# Side-chain swaps in a nanobody against KhpA

The target is the bacterial RNA-binding protein KhpA.

Target sequence: MADQVEDIVSLVESVVVPLIDYPDEFEIVGNETDGTLLVEMRVNPEDAGKVIGRQGRVIKAIRTLARAAASRANMHVEVELLD

Starting nanobody, numbered sequentially along the chain: QVQLVESGGGLVQAGGSLRLSCAVSGRTSIILVMGWFRQAPGKEREFVAGISLVGGGTYVADSAKGRFTISRDNAKNSVYLQMDSLKPEDTALYYCAASQRYSLRRIHKTEGYDYWGQGTQVTVSS

The predicted pose of the binder on its target:
Amino acid sequence: MADQVEDIVSLVESVVVPLIDYPDEFEIVGNETDGTLLVEMRVNPEDAGKVIGRQGRVIKAIRTLARAAASRANMHVEVELLD
Amino acid sequence: QVQLVESGGGLVQAGGSLRLSCAVSGRTSIILVMGWFRQAPGKEREFVAGISLVGGGTYVADSAKGRFTISRDNAKNSVYLQMDSLKPEDTALYYCAASQRYSLRRIHKTEGYDYWGQGTQVTVSS
């Protein structure tokens, strides 16, 4: 299995799961195409605000970390929290 | 896109051991979870064991706890099922499965897996 996608997805999981009350409902998918990795996640609706944070500060921090990791792999990453 | 090939099945006496292998090829970078399922004649496919490639957790069905161990070879795209203390009721076709999605609530369900191998037969004689 390719380590770079696993590493980026693992980073996102490791940040998100400690923030949420319902970790068993956490889902994450990574799909890589043409050097872009789309990371999509779902959480229990009651946890969405914890992942977004005030003024989006938490999700922005997650994106910043994911982009830094992806840059090491010469990849672009987008992180989205799905409804 | 992703191909899974099981091997290591066969005929074994009760109390014996087998090790199943699942070779993963193709677009393996998207795989986050691997699992083993089994299906006996006339029964539905059931979960045996699963491993998360994110966070490293392993999960074993109650019927197999203490007897079966799932593991991964990080140097190769392979997942293994070590089956010890085999019983006749373990007789089944064993499938390797893979998922793009990491989801704890779905790891034990067939619907949680996107890719399937063709299976390897395990037959445990009494």

All structures and outcomes here come from computational prediction, and none is measured.

## I30N

According to the prediction, the I30N variant binds far worse than the starting design. Binder I30, in CDR1, only grazes target G30, N31 and E32. With asparagine there, the complex cannot be modelled reliably, a loss those light contacts do not explain. The swap is dropped.

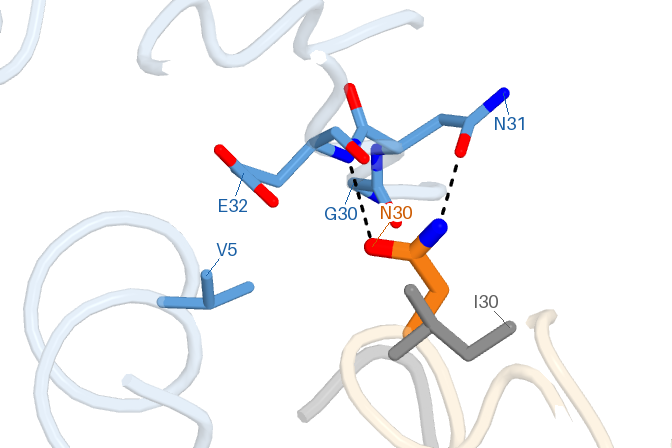
I30N near target V5, G30, N31 and E32, with the old side chain gray, the new one orange and target residues blue. Here and below, any dashes link polar atoms that lie close in one sampled model; the text goes by what most predictions agree on, which may be fewer bonds.

## G55N

Computed for G55N: much tighter binding. Binder G55, in CDR2, has no side chain and just brushes target S10. Asparagine adds an amide that hydrogen bonds to target E13, a likely source of the gain. Binder V54 also gains a backbone hydrogen bond to target S10, and binder L32 meets target V29, while binder R27 loses its bond to target N31. This variant becomes the working design.

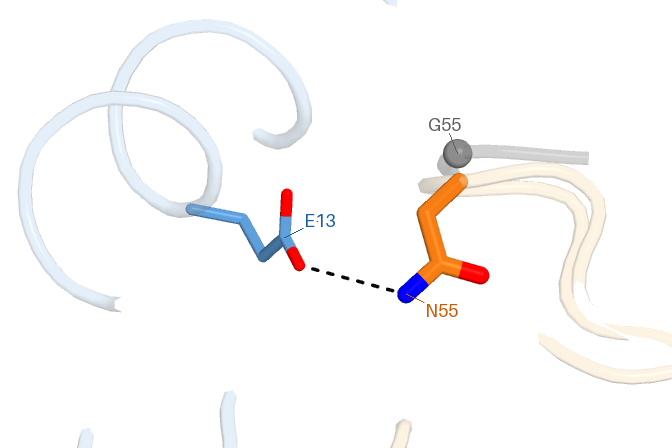
G55N with target E13.

## M34L+R106L

Once M34L+R106L is introduced, the nanobody is predicted to bind far more weakly. Neither methionine nor leucine at binder position 34, in CDR1, keeps a lasting target contact. In CDR3, leucine gives up R106's faint touch on target E27.

Target E27 also loses its salt bridge with binder R101 and its hydrogen bond with binder S103, and binder L32 leaves target I28. These indirect losses may explain the drop, but cannot be assigned to either swap. Neither is kept.

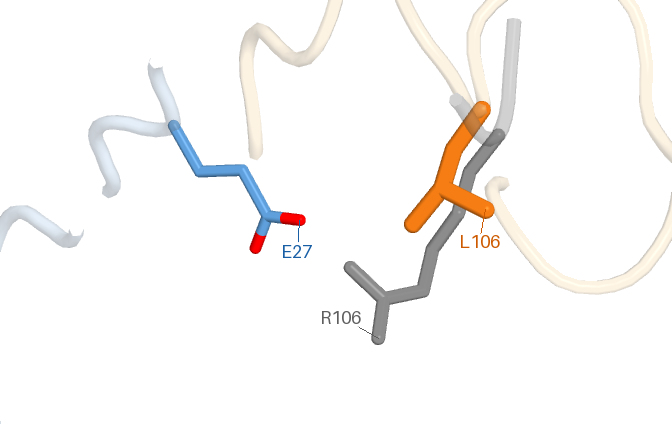
R106L with target E27.

## I30N+Q100E

In the model, I30N+Q100E appears roughly neutral for binding. Binder I30 lies against target G30 and N31, whereas asparagine hydrogen bonds to target N31 and the backbone of target E32. In CDR3, binder Q100 skims target I28 through N31, and glutamate skims only I28 and V29. Binder L32 loses contact with target I28, so gains and losses may cancel. The working design is unchanged.

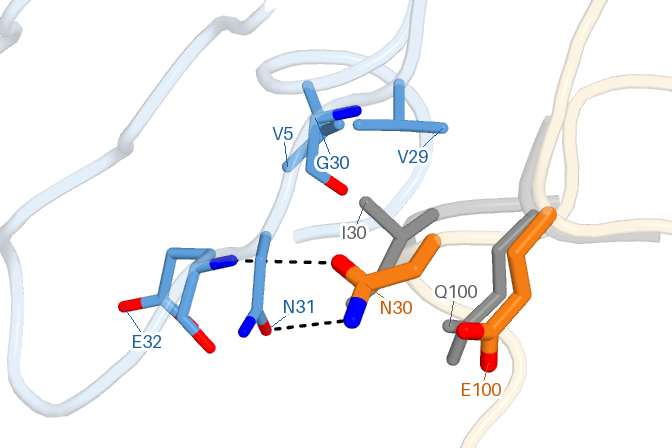
I30N+Q100E near target V29, G30, N31 and E32.

## R106L

R106L alone is predicted to be about neutral for binding. The binder arginine's marginal contact with target E27 disappears, as does binder R101's salt bridge to that residue, while binder I30 picks up target E32. The earlier drop with M34L+R106L therefore does not come from R106L by itself. The swap is not kept.

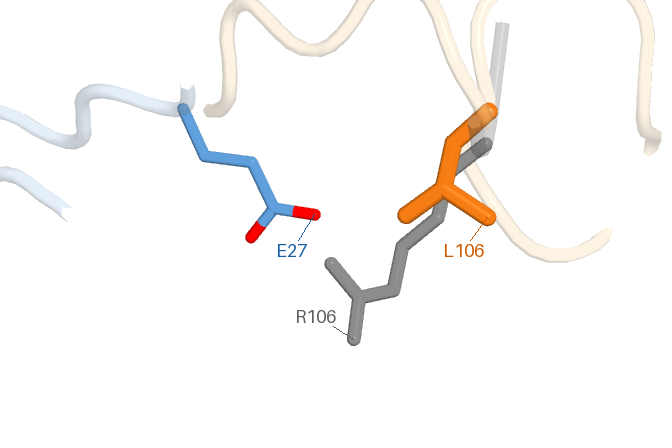
R106L with target E27.

## L53I

The modelled interface after L53I is plausibly much less stable. Both leucine and isoleucine rest against target E6 from CDR2. Binder L32 loses target V29, although binder R27 regains its hydrogen bond to target N31 and binder S29 meets target V5. Isoleucine branches closer to the backbone and may shift the loops, but the contacts do not clearly explain so large a loss. L53 stays.

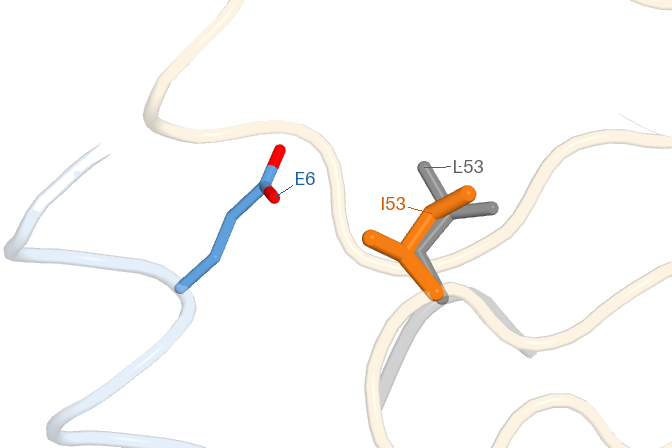
L53I with target E6.

## I30N+M34L

According to the prediction, the I30N+M34L variant binds about as well as the working design. Binder N30 keeps isoleucine's contact with target N31 and adds a hydrogen bond to the backbone of target E32. Binder position 34 still has no lasting contact, and binder L32 again leaves target I28. M34L is thus tolerated in this pairing, but neither swap is carried forward.

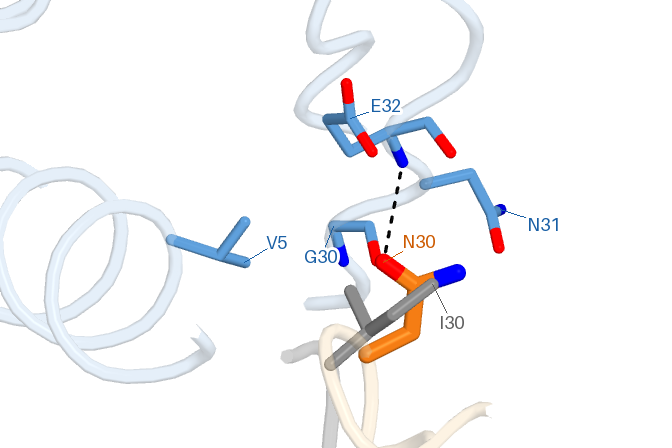
I30N near target V5, G30, N31 and E32.

## Q100L

Computed for Q100L: weaker binding. Like glutamine, leucine at binder position 100 only skims target I28, V29 and G30, and it no longer reaches target N31. Binder R105 loses a salt bridge with target E27, while binder R27 gains a hydrogen bond to target N31. The added hydrophobic surface seems to find little to bury against, and the lost charge pair may account for the cost. Q100 stays.

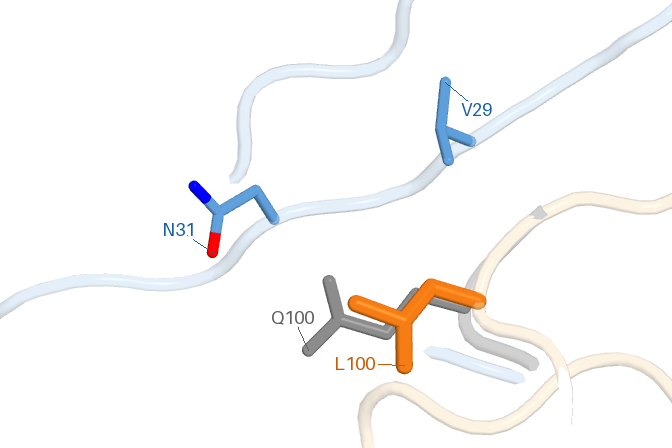
Q100L near target V29 and N31.

## S103D

With S103D, the nanobody is expected to become a far weaker binder. Binder S103, in CDR3, sits against target E27 and hydrogen bonds to it. Aspartate would replace that hydroxyl with a negative charge facing another negative charge. Repulsion is a likely cause, though the variant yields no dependable pose to inspect. S103 stays.

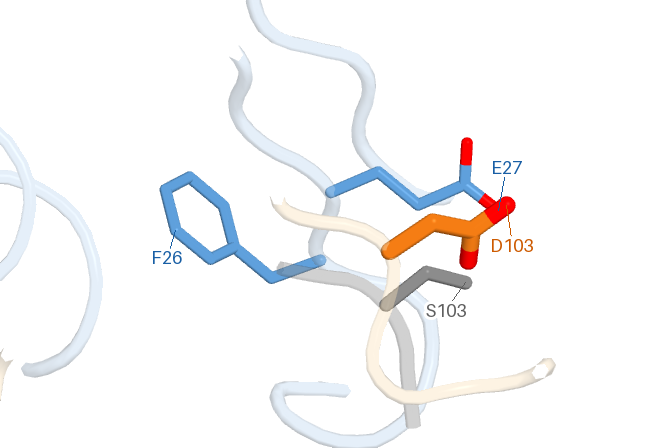
S103D laid onto the earlier design's pose, with target F26 and E27.

## L32Y

In the model, L32Y appears to compromise binding severely. Binder L32, in CDR1, nestles among target V9, I28 and V29, a hydrophobic patch spanning helix and strand. With tyrosine, no reliable complex emerges. Its larger ring and polar hydroxyl probably fit this patch poorly, and the swap is dropped.

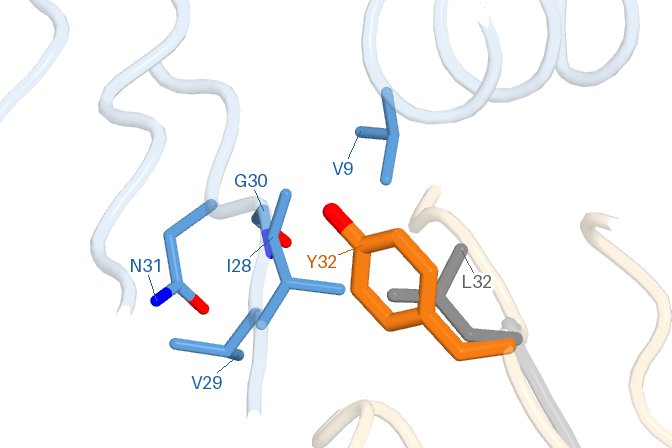
L32Y laid onto the earlier design's pose, near target V9, I28 and V29.

## Y102V

Y102V is predicted to be strongly unfavorable for binding. Binder Y102, in CDR3, lies against target F26 and I28, and its backbone hydrogen bonds to that of I28. The valine variant has no trustworthy placement. Valine can make the same backbone bond in principle, so the missing aromatic surface is the likelier problem. Y102 stays.

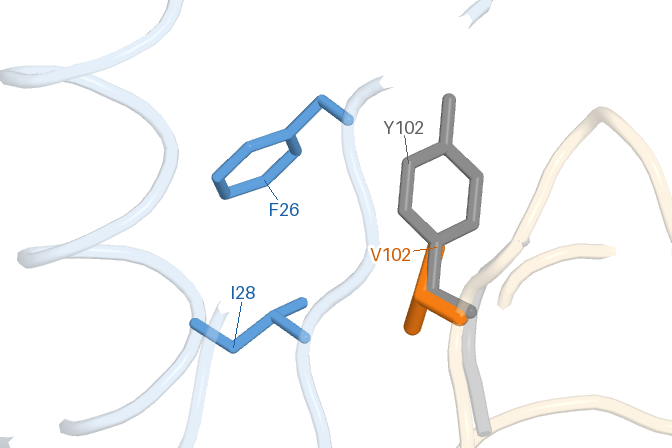
Y102V with target F26 and I28.

## I30N+S99A

The modelled interface after I30N+S99A is plausibly more stable. Where binder I30 simply leans on target G30 and N31, asparagine hydrogen bonds to target N31 and the backbone of target E32. Binder position 99, in CDR3, has no lasting target contact as serine or alanine.

Unlike the other I30N pairs, this one keeps binder L32 against target I28. Alanine may help indirectly through loop shape, but S99A is not tested alone, so the gain belongs to the pair. Both swaps join G55N in the working design.

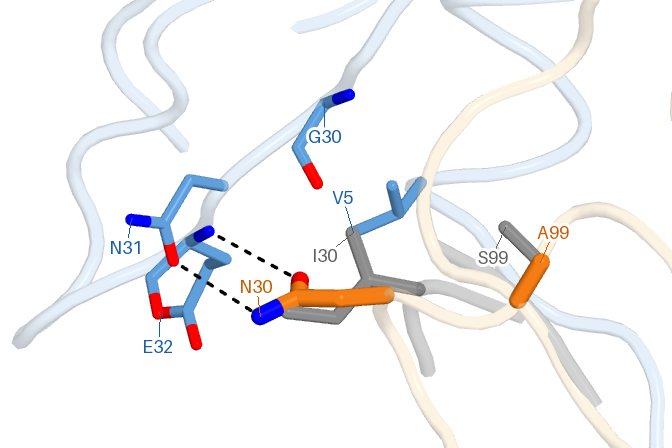
I30N+S99A, with target V5, G30, N31 and E32.

## L32I

According to the prediction, the L32I variant binds far worse than the working design. Binder L32 still meets target V9, I28 and V29, but with isoleucine the model finds no convincing arrangement. The two side chains match in size and are both hydrophobic. Taken with L32Y, this suggests that the patch selects for leucine's shape. L32 stays.

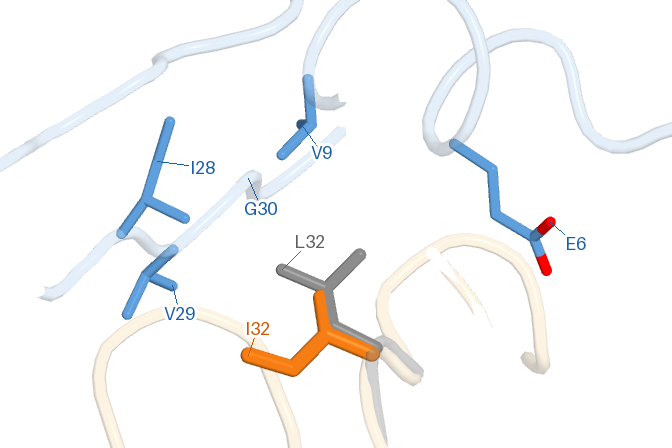
L32I laid onto the earlier design's pose, near target V9, I28 and V29.

## Q100E+R106L

Computed for Q100E+R106L: much weaker binding. In the working design, binder Q100 grazes target I28 and V29, and binder R106 now forms a salt bridge with target E27. The variant cannot be placed reliably.

Each swap has appeared in a neutral variant. Together they add a negative charge and remove a positive one near an acidic surface, which may be too much, although their shares are unresolved. Both are dropped.

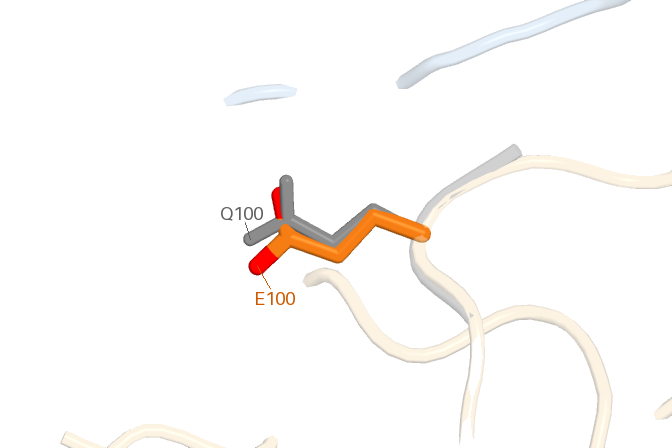
Q100E laid onto the earlier design's pose, with no target residue close enough to draw.

## R101Y+Y102N

Once R101Y+Y102N is introduced, the predicted binding becomes far weaker, and the pose is uncertain. Binder R101, in CDR3, forms a salt bridge with target E27 and touches target V29, though it sits near the like charge of target R42. Tyrosine would relieve that repulsion but forfeit the bridge. Asparagine at binder position 102 removes the ring lying on target F26 and I28. The result agrees with Y102V, but either swap could contribute, and neither is kept.

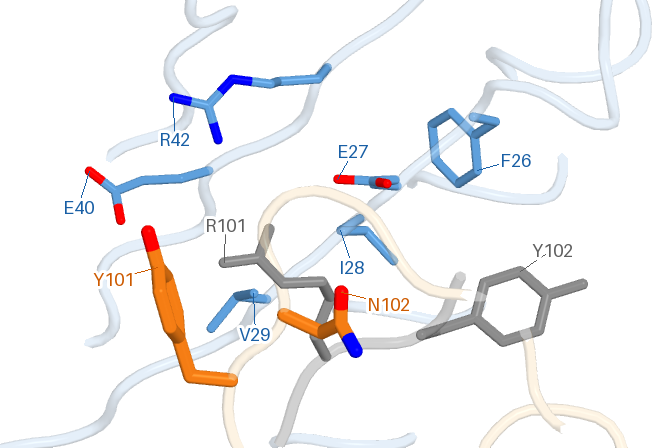
R101Y+Y102N laid onto the earlier design's pose, near target F26, E27, I28, V29 and R42.

## L53F

In the model, L53F appears to boost binding. Phenylalanine rests against target E6 as leucine does, while binder V54 loses some packing against target S10. The flat ring may cover more of the glutamate's carbon chain, and like leucine it lacks isoleucine's branch next to the backbone. The contacts alone do not settle the reason. L53F is carried forward.

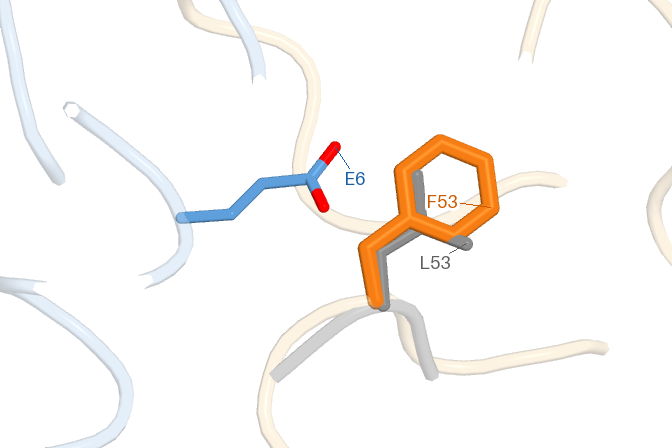
L53F with target E6.

## The final design

The best design overall carries I30N+L53F+G55N+S99A. It is predicted to bind far better than the starting nanobody, with a confidently modelled interface.

Final sequence: QVQLVESGGGLVQAGGSLRLSCAVSGRTSNILVMGWFRQAPGKEREFVAGISFVNGGTYVADSAKGRFTISRDNAKNSVYLQMDSLKPEDTALYYCAAAQRYSLRRIHKTEGYDYWGQGTQVTVSS

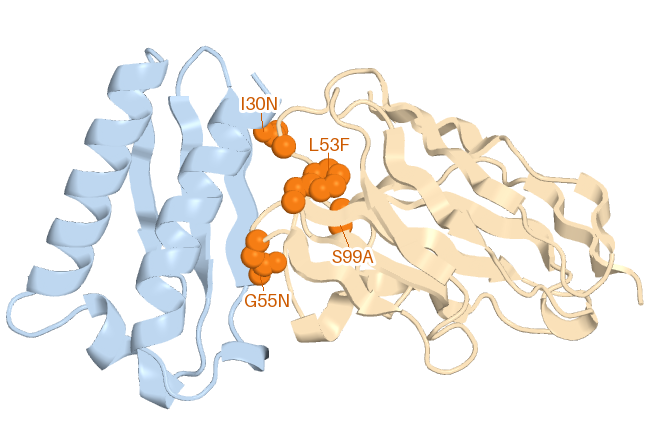
The whole final complex, with the target pale blue, the binder pale orange and side chains that differ from the start as orange spheres.

## What KhpA wants from a binder

The predictions favor closely fitted hydrophobic contacts: leucine at binder position 32 against target V9, I28 and V29, and tyrosine at binder position 102 against target F26 and I28. Along the target helix, they favor binder F53 against target E6 and binder N55 hydrogen bonding to target E13. Binder N30 suits target N31 and E32, but gives a predicted gain only alongside binder N55 and A99.

The acidic surface appears to suit hydrogen-bond donors and positive charges. Target E27 engages binder R101, S103 and R106. Framework residues R72 and K76 pair with target E6 and D3, respectively, though neither is varied here.

The predictions disfavor tyrosine or isoleucine at binder position 32, isoleucine at 53, leucine at 100, losing the ring at 102 and placing an acid at 103. They also caution against combining swaps that seem harmless elsewhere, as in M34L+R106L and Q100E+R106L.